# Reading an antibody interface with acyl carrier protein

The starting design is an antibody Fv, made of a VH and a VL domain, set against acyl carrier protein from Thermosynechococcus vestitus. All structures and binding changes here come from computation, and none has been observed experimentally.

Target: MNQSEILEKVKAIVADQLSVDPEKVVPEASFAEDLNADSLDSVELIMALEEEFGVEIPDEEAEKLKTVQDVLDFINNKVAA

Starting design: VH: EVQLLESGGGLVQPGGSLRLSCAASGFTISSQDMSWVRQAPGKGLEWVSAIERKGGDTYYADSVKGRFTISRDNSKNTLYLQMNSLRAEDTAVYYCAKAGYGLSYWGQGTLVTVSS VL: DIQMTQSPSSLSASVGDRVTITCRASQSIEEYLNWYQQKPGKAPKLLIYAASLLKSGVPSRFSGSGSGTDFTLTISSLQPEDFATYYCQQRYDGLYWTFGQGTKVEIK

Residues are numbered sequentially along each chain, without an antibody numbering scheme. Binder residues carry VH or VL, and all others belong to the target.

The Fv sits on an acidic, largely helical surface. VH R53 and VL R91 form salt bridges with D16, VH K54 with D38 and D41, and VL K55 with E51 and E52. VH Y101 rests against I13 and D16, while VL Y49 and VL L53 cover E8, K9, A12 and E52. Each design is compared with the baseline, the best design up to that point.

## 1. VH G100→V

VH G100, in CDR-H3, only grazes D16. What happens when it gains a branched side chain?

Predicted affinity decreases sharply, and the complex has no reliable pose. The loop may need glycine's small size or backbone freedom here.

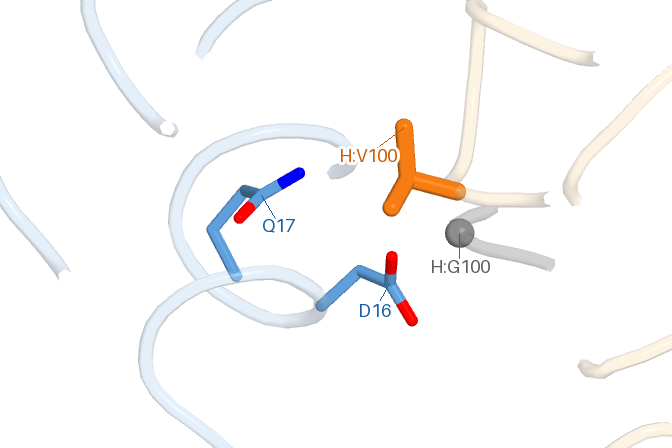
VH G100→V beside D16 and Q17, with the old side chain gray, the new one orange and target residues blue. Only one of the repeated predictions is pictured each time, with dashes for its possible hydrogen bonds; the discussion ignores those that don't recur across predictions.

## 2. VH R53→K, VL L53→H and VL S56→H

VH R53 pairs with D16 and hydrogen-bonds to the backbone of D16 and Q17. VL L53 lies against E8 and K9, and VL S56 against E52, which it bonds through its backbone. How does a lysine with two histidines compare?

The result is a large decrease in predicted affinity, with no dependable placement. Lysine keeps the charge but offers fewer hydrogen bonds than arginine, though either histidine could also be responsible.

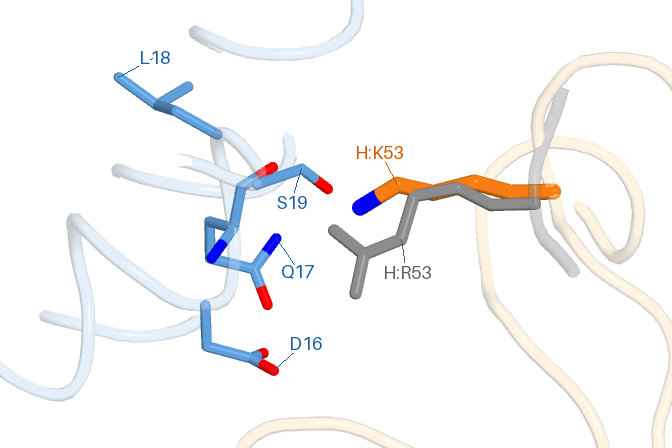
VH R53→K laid onto the baseline pose, near D16, Q17, L18 and S19.

## 3. VL Y49→Q, VL K55→T and VL S56→T

All three original residues meet E52. VL Y49 hydrogen-bonds to it and also covers A12, VL K55 pairs with it and E51, and VL S56 bonds through its backbone. Can glutamine and threonines serve here?

Predicted affinity decreases steeply, and the pose becomes uncertain. Removing a ring and a positive charge together plausibly undermines the hold on E52, but their effects cannot be separated.

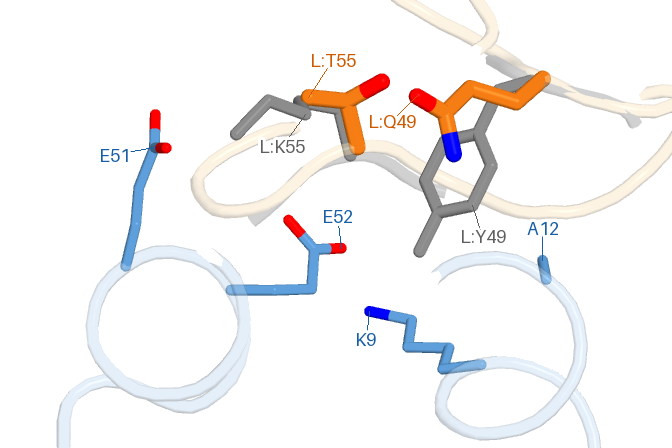
VL Y49→Q and VL K55→T laid onto the baseline pose, with K9, A12, E51 and E52.

## 4. VH G26→P

VH G26 sits in CDR-H1, in marginal contact with M47. What does a rigid proline do this far out?

It brings a large decrease in predicted affinity and leaves no trustworthy pose. So faint a contact does not explain that; proline may distort the loop's backbone.

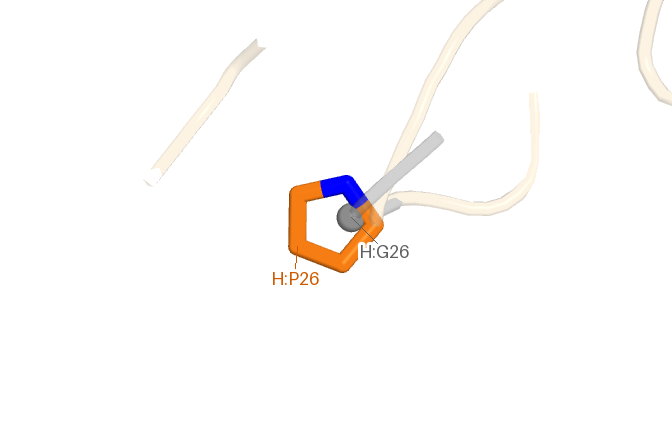
VH G26→P laid onto the baseline pose, with no target residue close enough to draw.

## 5. VH Q32→S, VH K54→R and VH Y101→K

VH Q32 brushes Q17 and E44, and VH K54 pairs with D38 and D41. VH Y101 lies on I13 and D16 and hydrogen-bonds to D16 and E52. How does an acidic target receive a set that adds positive charge?

Predicted affinity decreases greatly, with no convincing pose. Losing the tyrosine's packing is one possible cause among the three substitutions. Extra positive charge is evidently no guarantee.

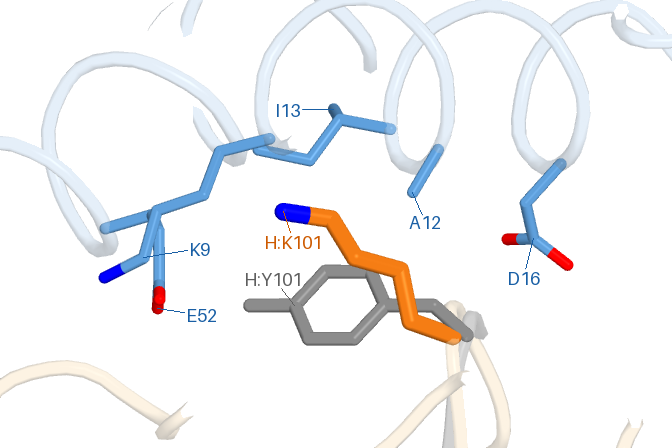
VH Y101→K laid onto the baseline pose, among K9, A12, I13, D16 and E52.

## 6. VL Y49→F

Framework residue VL Y49 lies against A12 and E52 and hydrogen-bonds to the latter. What if only its hydroxyl is removed?

Even this gives a large decrease in predicted affinity, and the binder cannot be placed reliably. Phenylalanine cannot donate a hydrogen bond to a carboxylate, so the link to E52 probably matters.

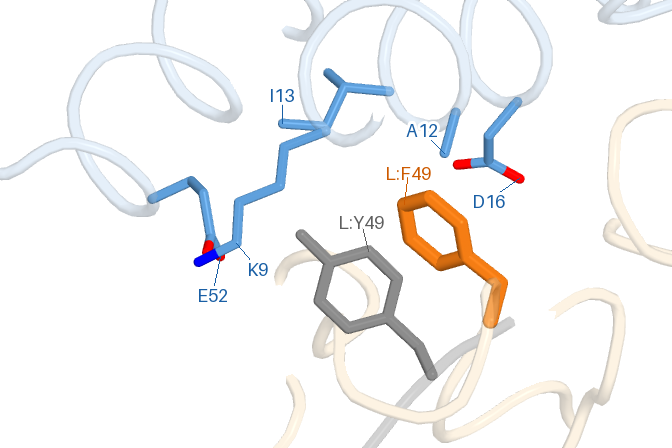
VL Y49→F with K9, A12, I13, D16 and E52.

## 7. VH Q32→Y

VH Q32 makes only slight contact with Q17 and E44. How does a tyrosine fare between them?

Predicted affinity decreases sharply, and no clear pose emerges. The original contacts say little about why, although a broad, rigid ring may fit badly where a flexible chain sat.

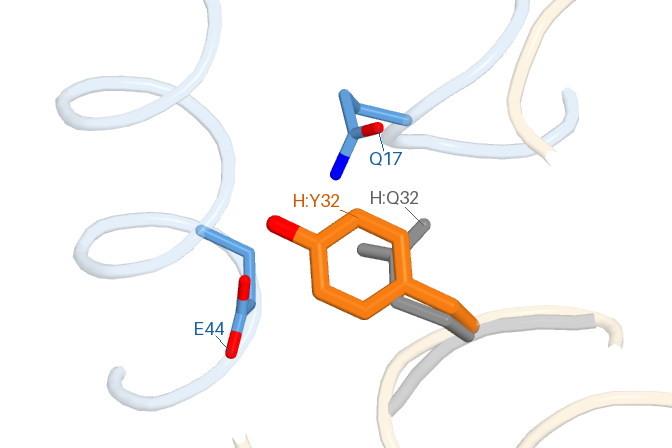
VH Q32→Y laid onto the baseline pose, near Q17 and E44.

## 8. VH Q32→N, VH Y101→H and VH Y105→R

VH Q32 skims Q17 and E44, VH Y101 spans I13, D16 and E52, and VH Y105 rests on E51 and hydrogen-bonds to it. What follows from shortening the glutamine and exchanging both tyrosines?

There is a large decrease in predicted affinity, and the pose is unresolved. Arginine could in principle pair with E51, but that may not repay the loss of two tyrosine rings. No single substitution can be blamed.

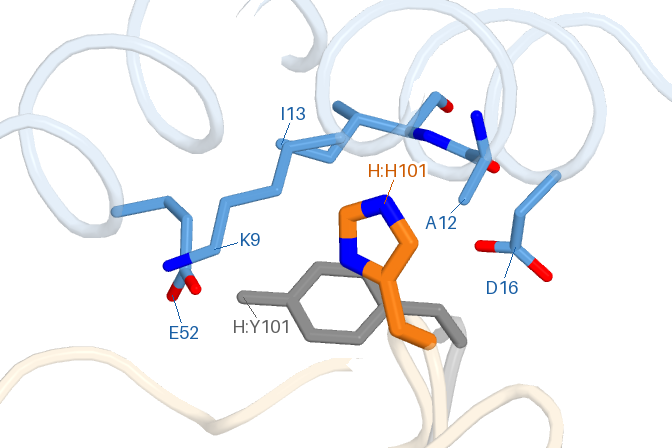
VH Y101→H laid onto the baseline pose, with K9, A12, I13, D16 and E52.

## 9. VL Y49→S

VL Y49 offers A12 and E52 a ring tipped with a hydroxyl. Is a hydroxyl on a short side chain enough?

Predicted affinity decreases heavily, again without a reliable pose. Serine is probably too short to reach E52. Taken with the phenylalanine result, this suggests the position needs both ring and hydroxyl.

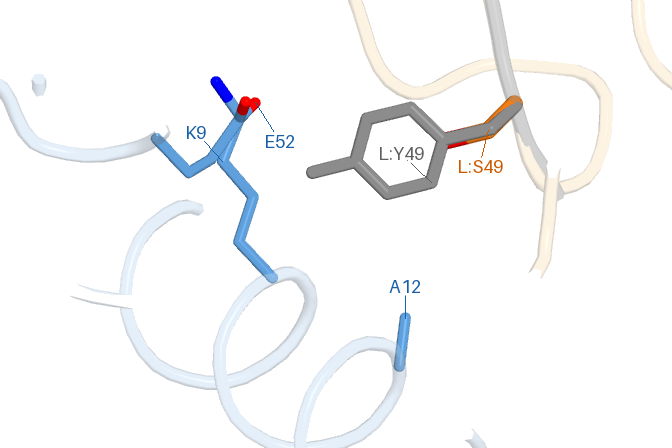
VL Y49→S laid onto the baseline pose, near K9, A12 and E52.

## 10. VH Q32→K, VH G102→F and VL S52→K

VH Q32 lightly touches Q17 and E44, while VH G102 and VL S52 have no steady target contact. What do two lysines and a phenylalanine make of these positions?

Predicted affinity increases, and this design becomes the baseline, with all three substitutions carried forward. VH K32 hydrogen-bonds to the Q17 backbone, and VL K52 forms a salt bridge with E8. VH F102 settles against A12, D16 and P22, with a backbone hydrogen bond to D16.

The pose shifts, bringing VH Y101 onto A15 and V20 and VH R53 onto S19. VH S31 lets go of E44, and VH R53 loses its D16 salt bridge. New nonpolar packing and well-placed charges probably outweigh these losses, but the credit belongs to the set.

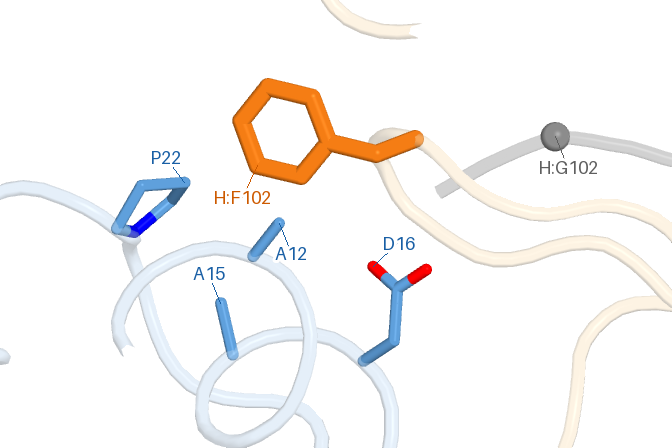
VH G102→F with A12, A15, D16 and P22, the old binder laid onto the new pose.

## 11. VL L53→F

VL L53, in CDR-L2, lies against E8 and K9. What does a larger hydrophobic side chain do there?

Predicted affinity decreases, so leucine stays. The ring reaches E5 as well, and VL S56 gains contact with E51, but the pose shifts. VL L54 loses its backbone bond to K9, VH Y101 leaves A15, and VH F102 leaves P22. The local gain seems to cost fit elsewhere.

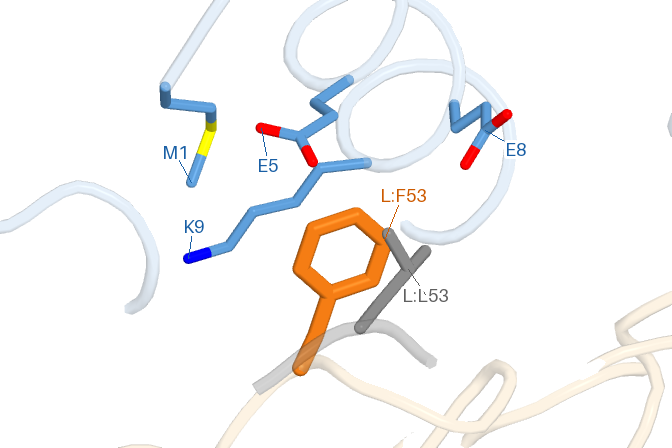
VL L53→F beside M1, E5, E8 and K9.

## 12. VH Y101→F

In this baseline, VH Y101 covers A15, V20 and P22 and bonds to D16 through its backbone. Does its hydroxyl matter among such nonpolar neighbors?

Removing it causes a large decrease in predicted affinity. The ring now lies on A12, I13 and D16, without the backbone bond. VL K55 gains a salt bridge with E51, while VL S56 loses its bond to that residue's backbone. The hydroxyl may help set the ring's position, though no specific bond accounts for this.

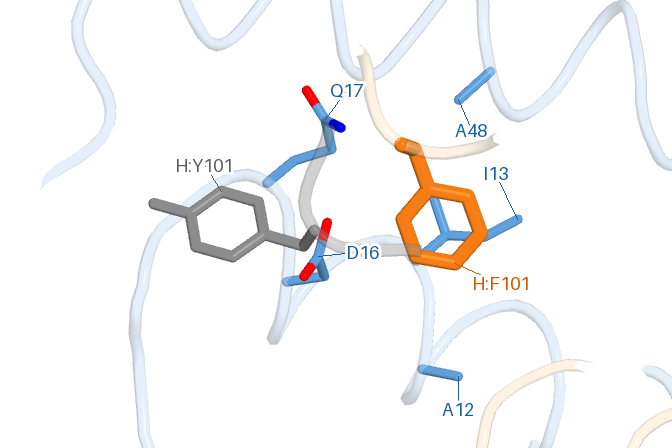
VH Y101→F with A12, I13, D16, Q17 and A48, the old binder laid onto the new pose.

## 13. VL L53→K

VL L53 touches both the acidic E8 and the basic K9. How does a positive charge fare next to that pair?

Predicted affinity decreases sharply. The binder adopts a different pose, in which the lysine pairs with E50. Repulsion from K9 or lost leucine packing may disfavor the original arrangement, and this acidic surface offers a lysine other partners.

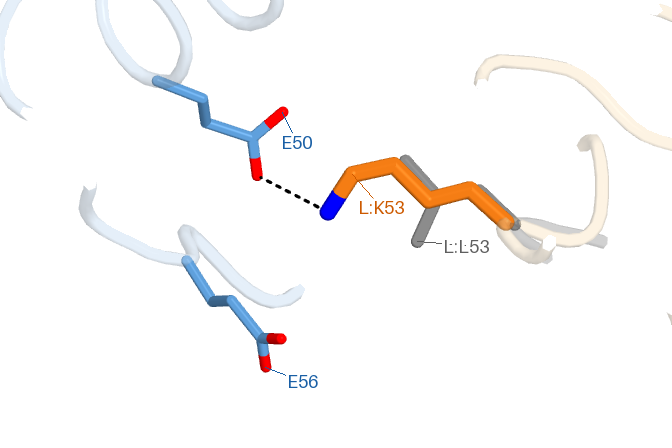
VL L53→K near E50 and E56, the old binder laid onto the new pose.

## 14. VH F102→L

VH F102 covers A12, D16 and P22, with its backbone bonded to D16. Can an aliphatic side chain do the same job?

The decrease in predicted affinity is large. Leucine rests on I13 instead, the backbone bond disappears, and the shifted pose takes VH Y101 off A15 and V20. VH R53 and VH K54 gain salt bridges with D41 and D38, apparently too little to replace a broad aromatic face.

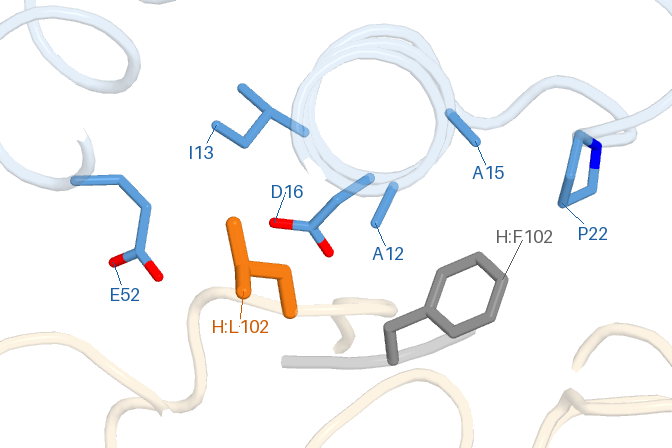
VH F102→L among A12, I13, A15, D16, P22 and E52.

## 15. VH F27→H, VH K32→R and VH F102→Y

VH F27 grazes E44, VH K32 bonds to the Q17 backbone, and VH F102 covers A12, D16 and P22. What do three fairly conservative substitutions add up to?

Together they decrease predicted affinity. VH H27 only brushes E44 and M47, VH R32 lies against Q17 and hydrogen-bonds to it, and VH Y102 keeps the phenylalanine's contacts. The contacts show no obvious cause, though the CDR-H1 changes could alter that loop's shape.

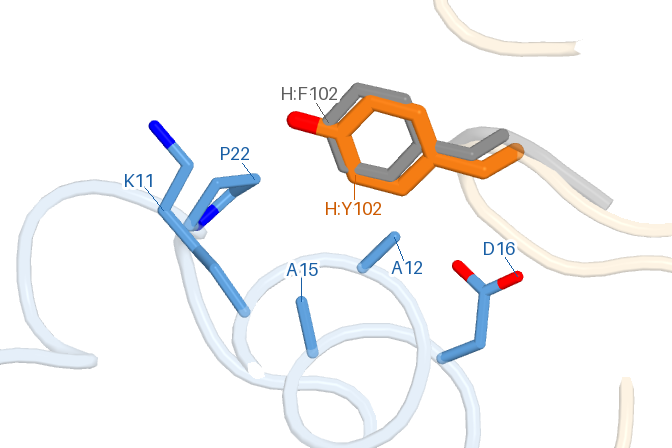
VH F102→Y, from the three-substitution design, with K11, A12, A15, D16 and P22.

## 16. VH F102→Y

VH F102 again starts on A12, D16 and P22. What does tyrosine do here on its own?

Predicted affinity is essentially unchanged, and the baseline keeps phenylalanine. The packing and the backbone bond to D16 persist, so either ring appears to serve. The previous decrease therefore probably involves VH F27→H, VH K32→R or both.

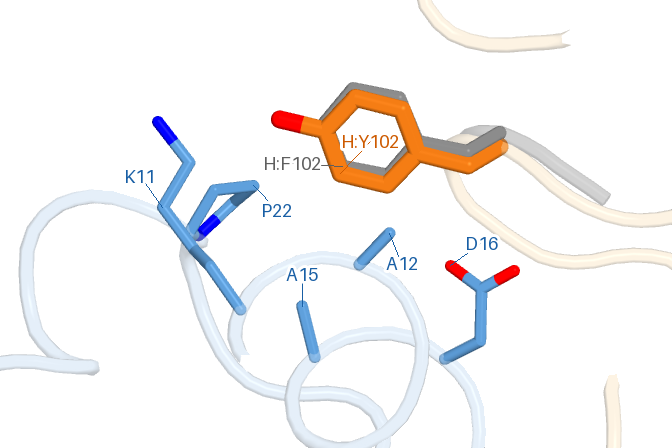
VH F102→Y alone, with K11, A12, A15, D16 and P22.

## 17. VL W97→F

VL W97, in CDR-L3, has no steady contact with the target. Does a smaller ring there make a difference?

Predicted affinity increases, and VL F97 joins the baseline. It makes no steady contact either, but the pose shifts. VH T28 meets L40, VH S31 regains its bond to E44, and VH K32 lies against E44. Meanwhile VH Y101 leaves A15 and V20, and VH F102 leaves A12. The effect is presumably indirect, perhaps through the way VH and VL fit together.

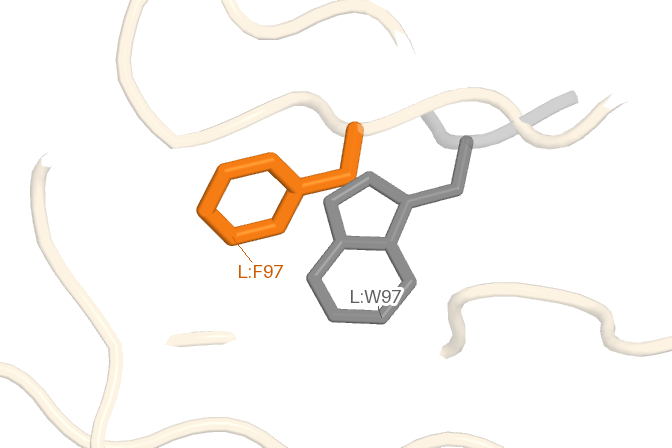
VL W97→F, with no target residue close enough to draw.

## 18. VL L54→F

VL L54 hydrogen-bonds to K9 through its backbone. Does the side chain's identity matter?

Predicted affinity decreases steeply, and leucine is retained. The K9 bond survives, but nearby VL S56 loses its hydrogen bonds to E52 and the E51 backbone. The bulkier ring probably disturbs CDR-L2.

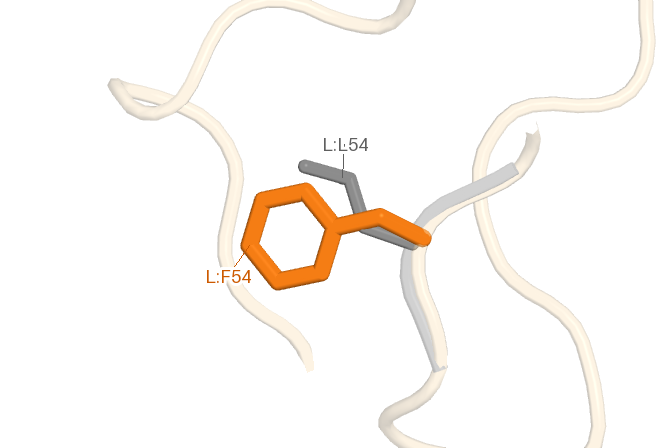
VL L54→F, with no target residue close enough to draw.

## What the target asks of a binder

The best design overall is design 17, carrying VH Q32→K, VH G102→F, VL S52→K and VL W97→F. Its predicted affinity shows a large increase over the start, and its interface is modelled with confidence.

Final design: VH: EVQLLESGGGLVQPGGSLRLSCAASGFTISSKDMSWVRQAPGKGLEWVSAIERKGGDTYYADSVKGRFTISRDNSKNTLYLQMNSLRAEDTAVYYCAKAGYFLSYWGQGTLVTVSS VL: DIQMTQSPSSLSASVGDRVTITCRASQSIEEYLNWYQQKPGKAPKLLIYAAKLLKSGVPSRFSGSGSGTDFTLTISSLQPEDFATYYCQQRYDGLYFTFGQGTKVEIK

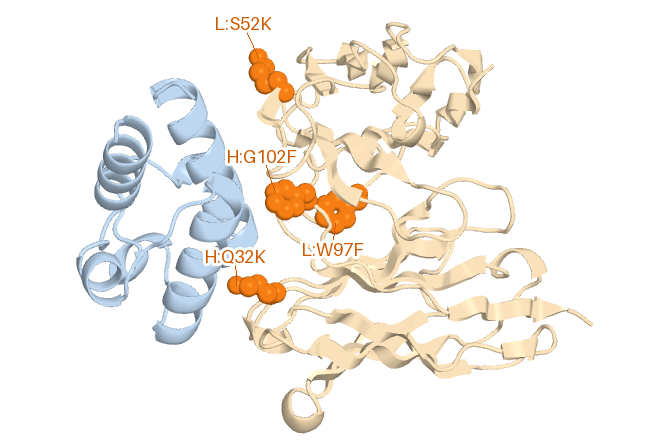
The final complex, with the target pale blue, the binder pale orange and side chains that differ from the start as orange spheres.

The predictions favor an aromatic center over A12, I13, D16 and P22, with backbone hydrogen bonds to D16. That means tyrosine at VH 101 and phenylalanine at VH 102, where tyrosine served equally well when tested.

Around that center they favor positive side chains that meet particular acids: VH K32 with E44, VH R53 with D41, VH K54 with D38 and D41, VH K98 with D16, and VL K55 with E52. VL Y49 appears to need both ring and hydroxyl, and it works with VL S56 to hold E52. Leucine is preferred at VL 53 and VL 54, and phenylalanine over tryptophan at VL 97, away from the target. VL E31 remains near the like-charged E8 and E23, a possible liability that no design tests.

The predictions disfavor removing the hydroxyl of VL Y49 or VH Y101, putting leucine at VH 102 or tyrosine at VH 32, and replacing the glycines at VH 26 and VH 100 with proline and valine. They also warn against bulky rings at VL 53 and VL 54, and against adding positive charge beside K9 merely because the target as a whole is acidic.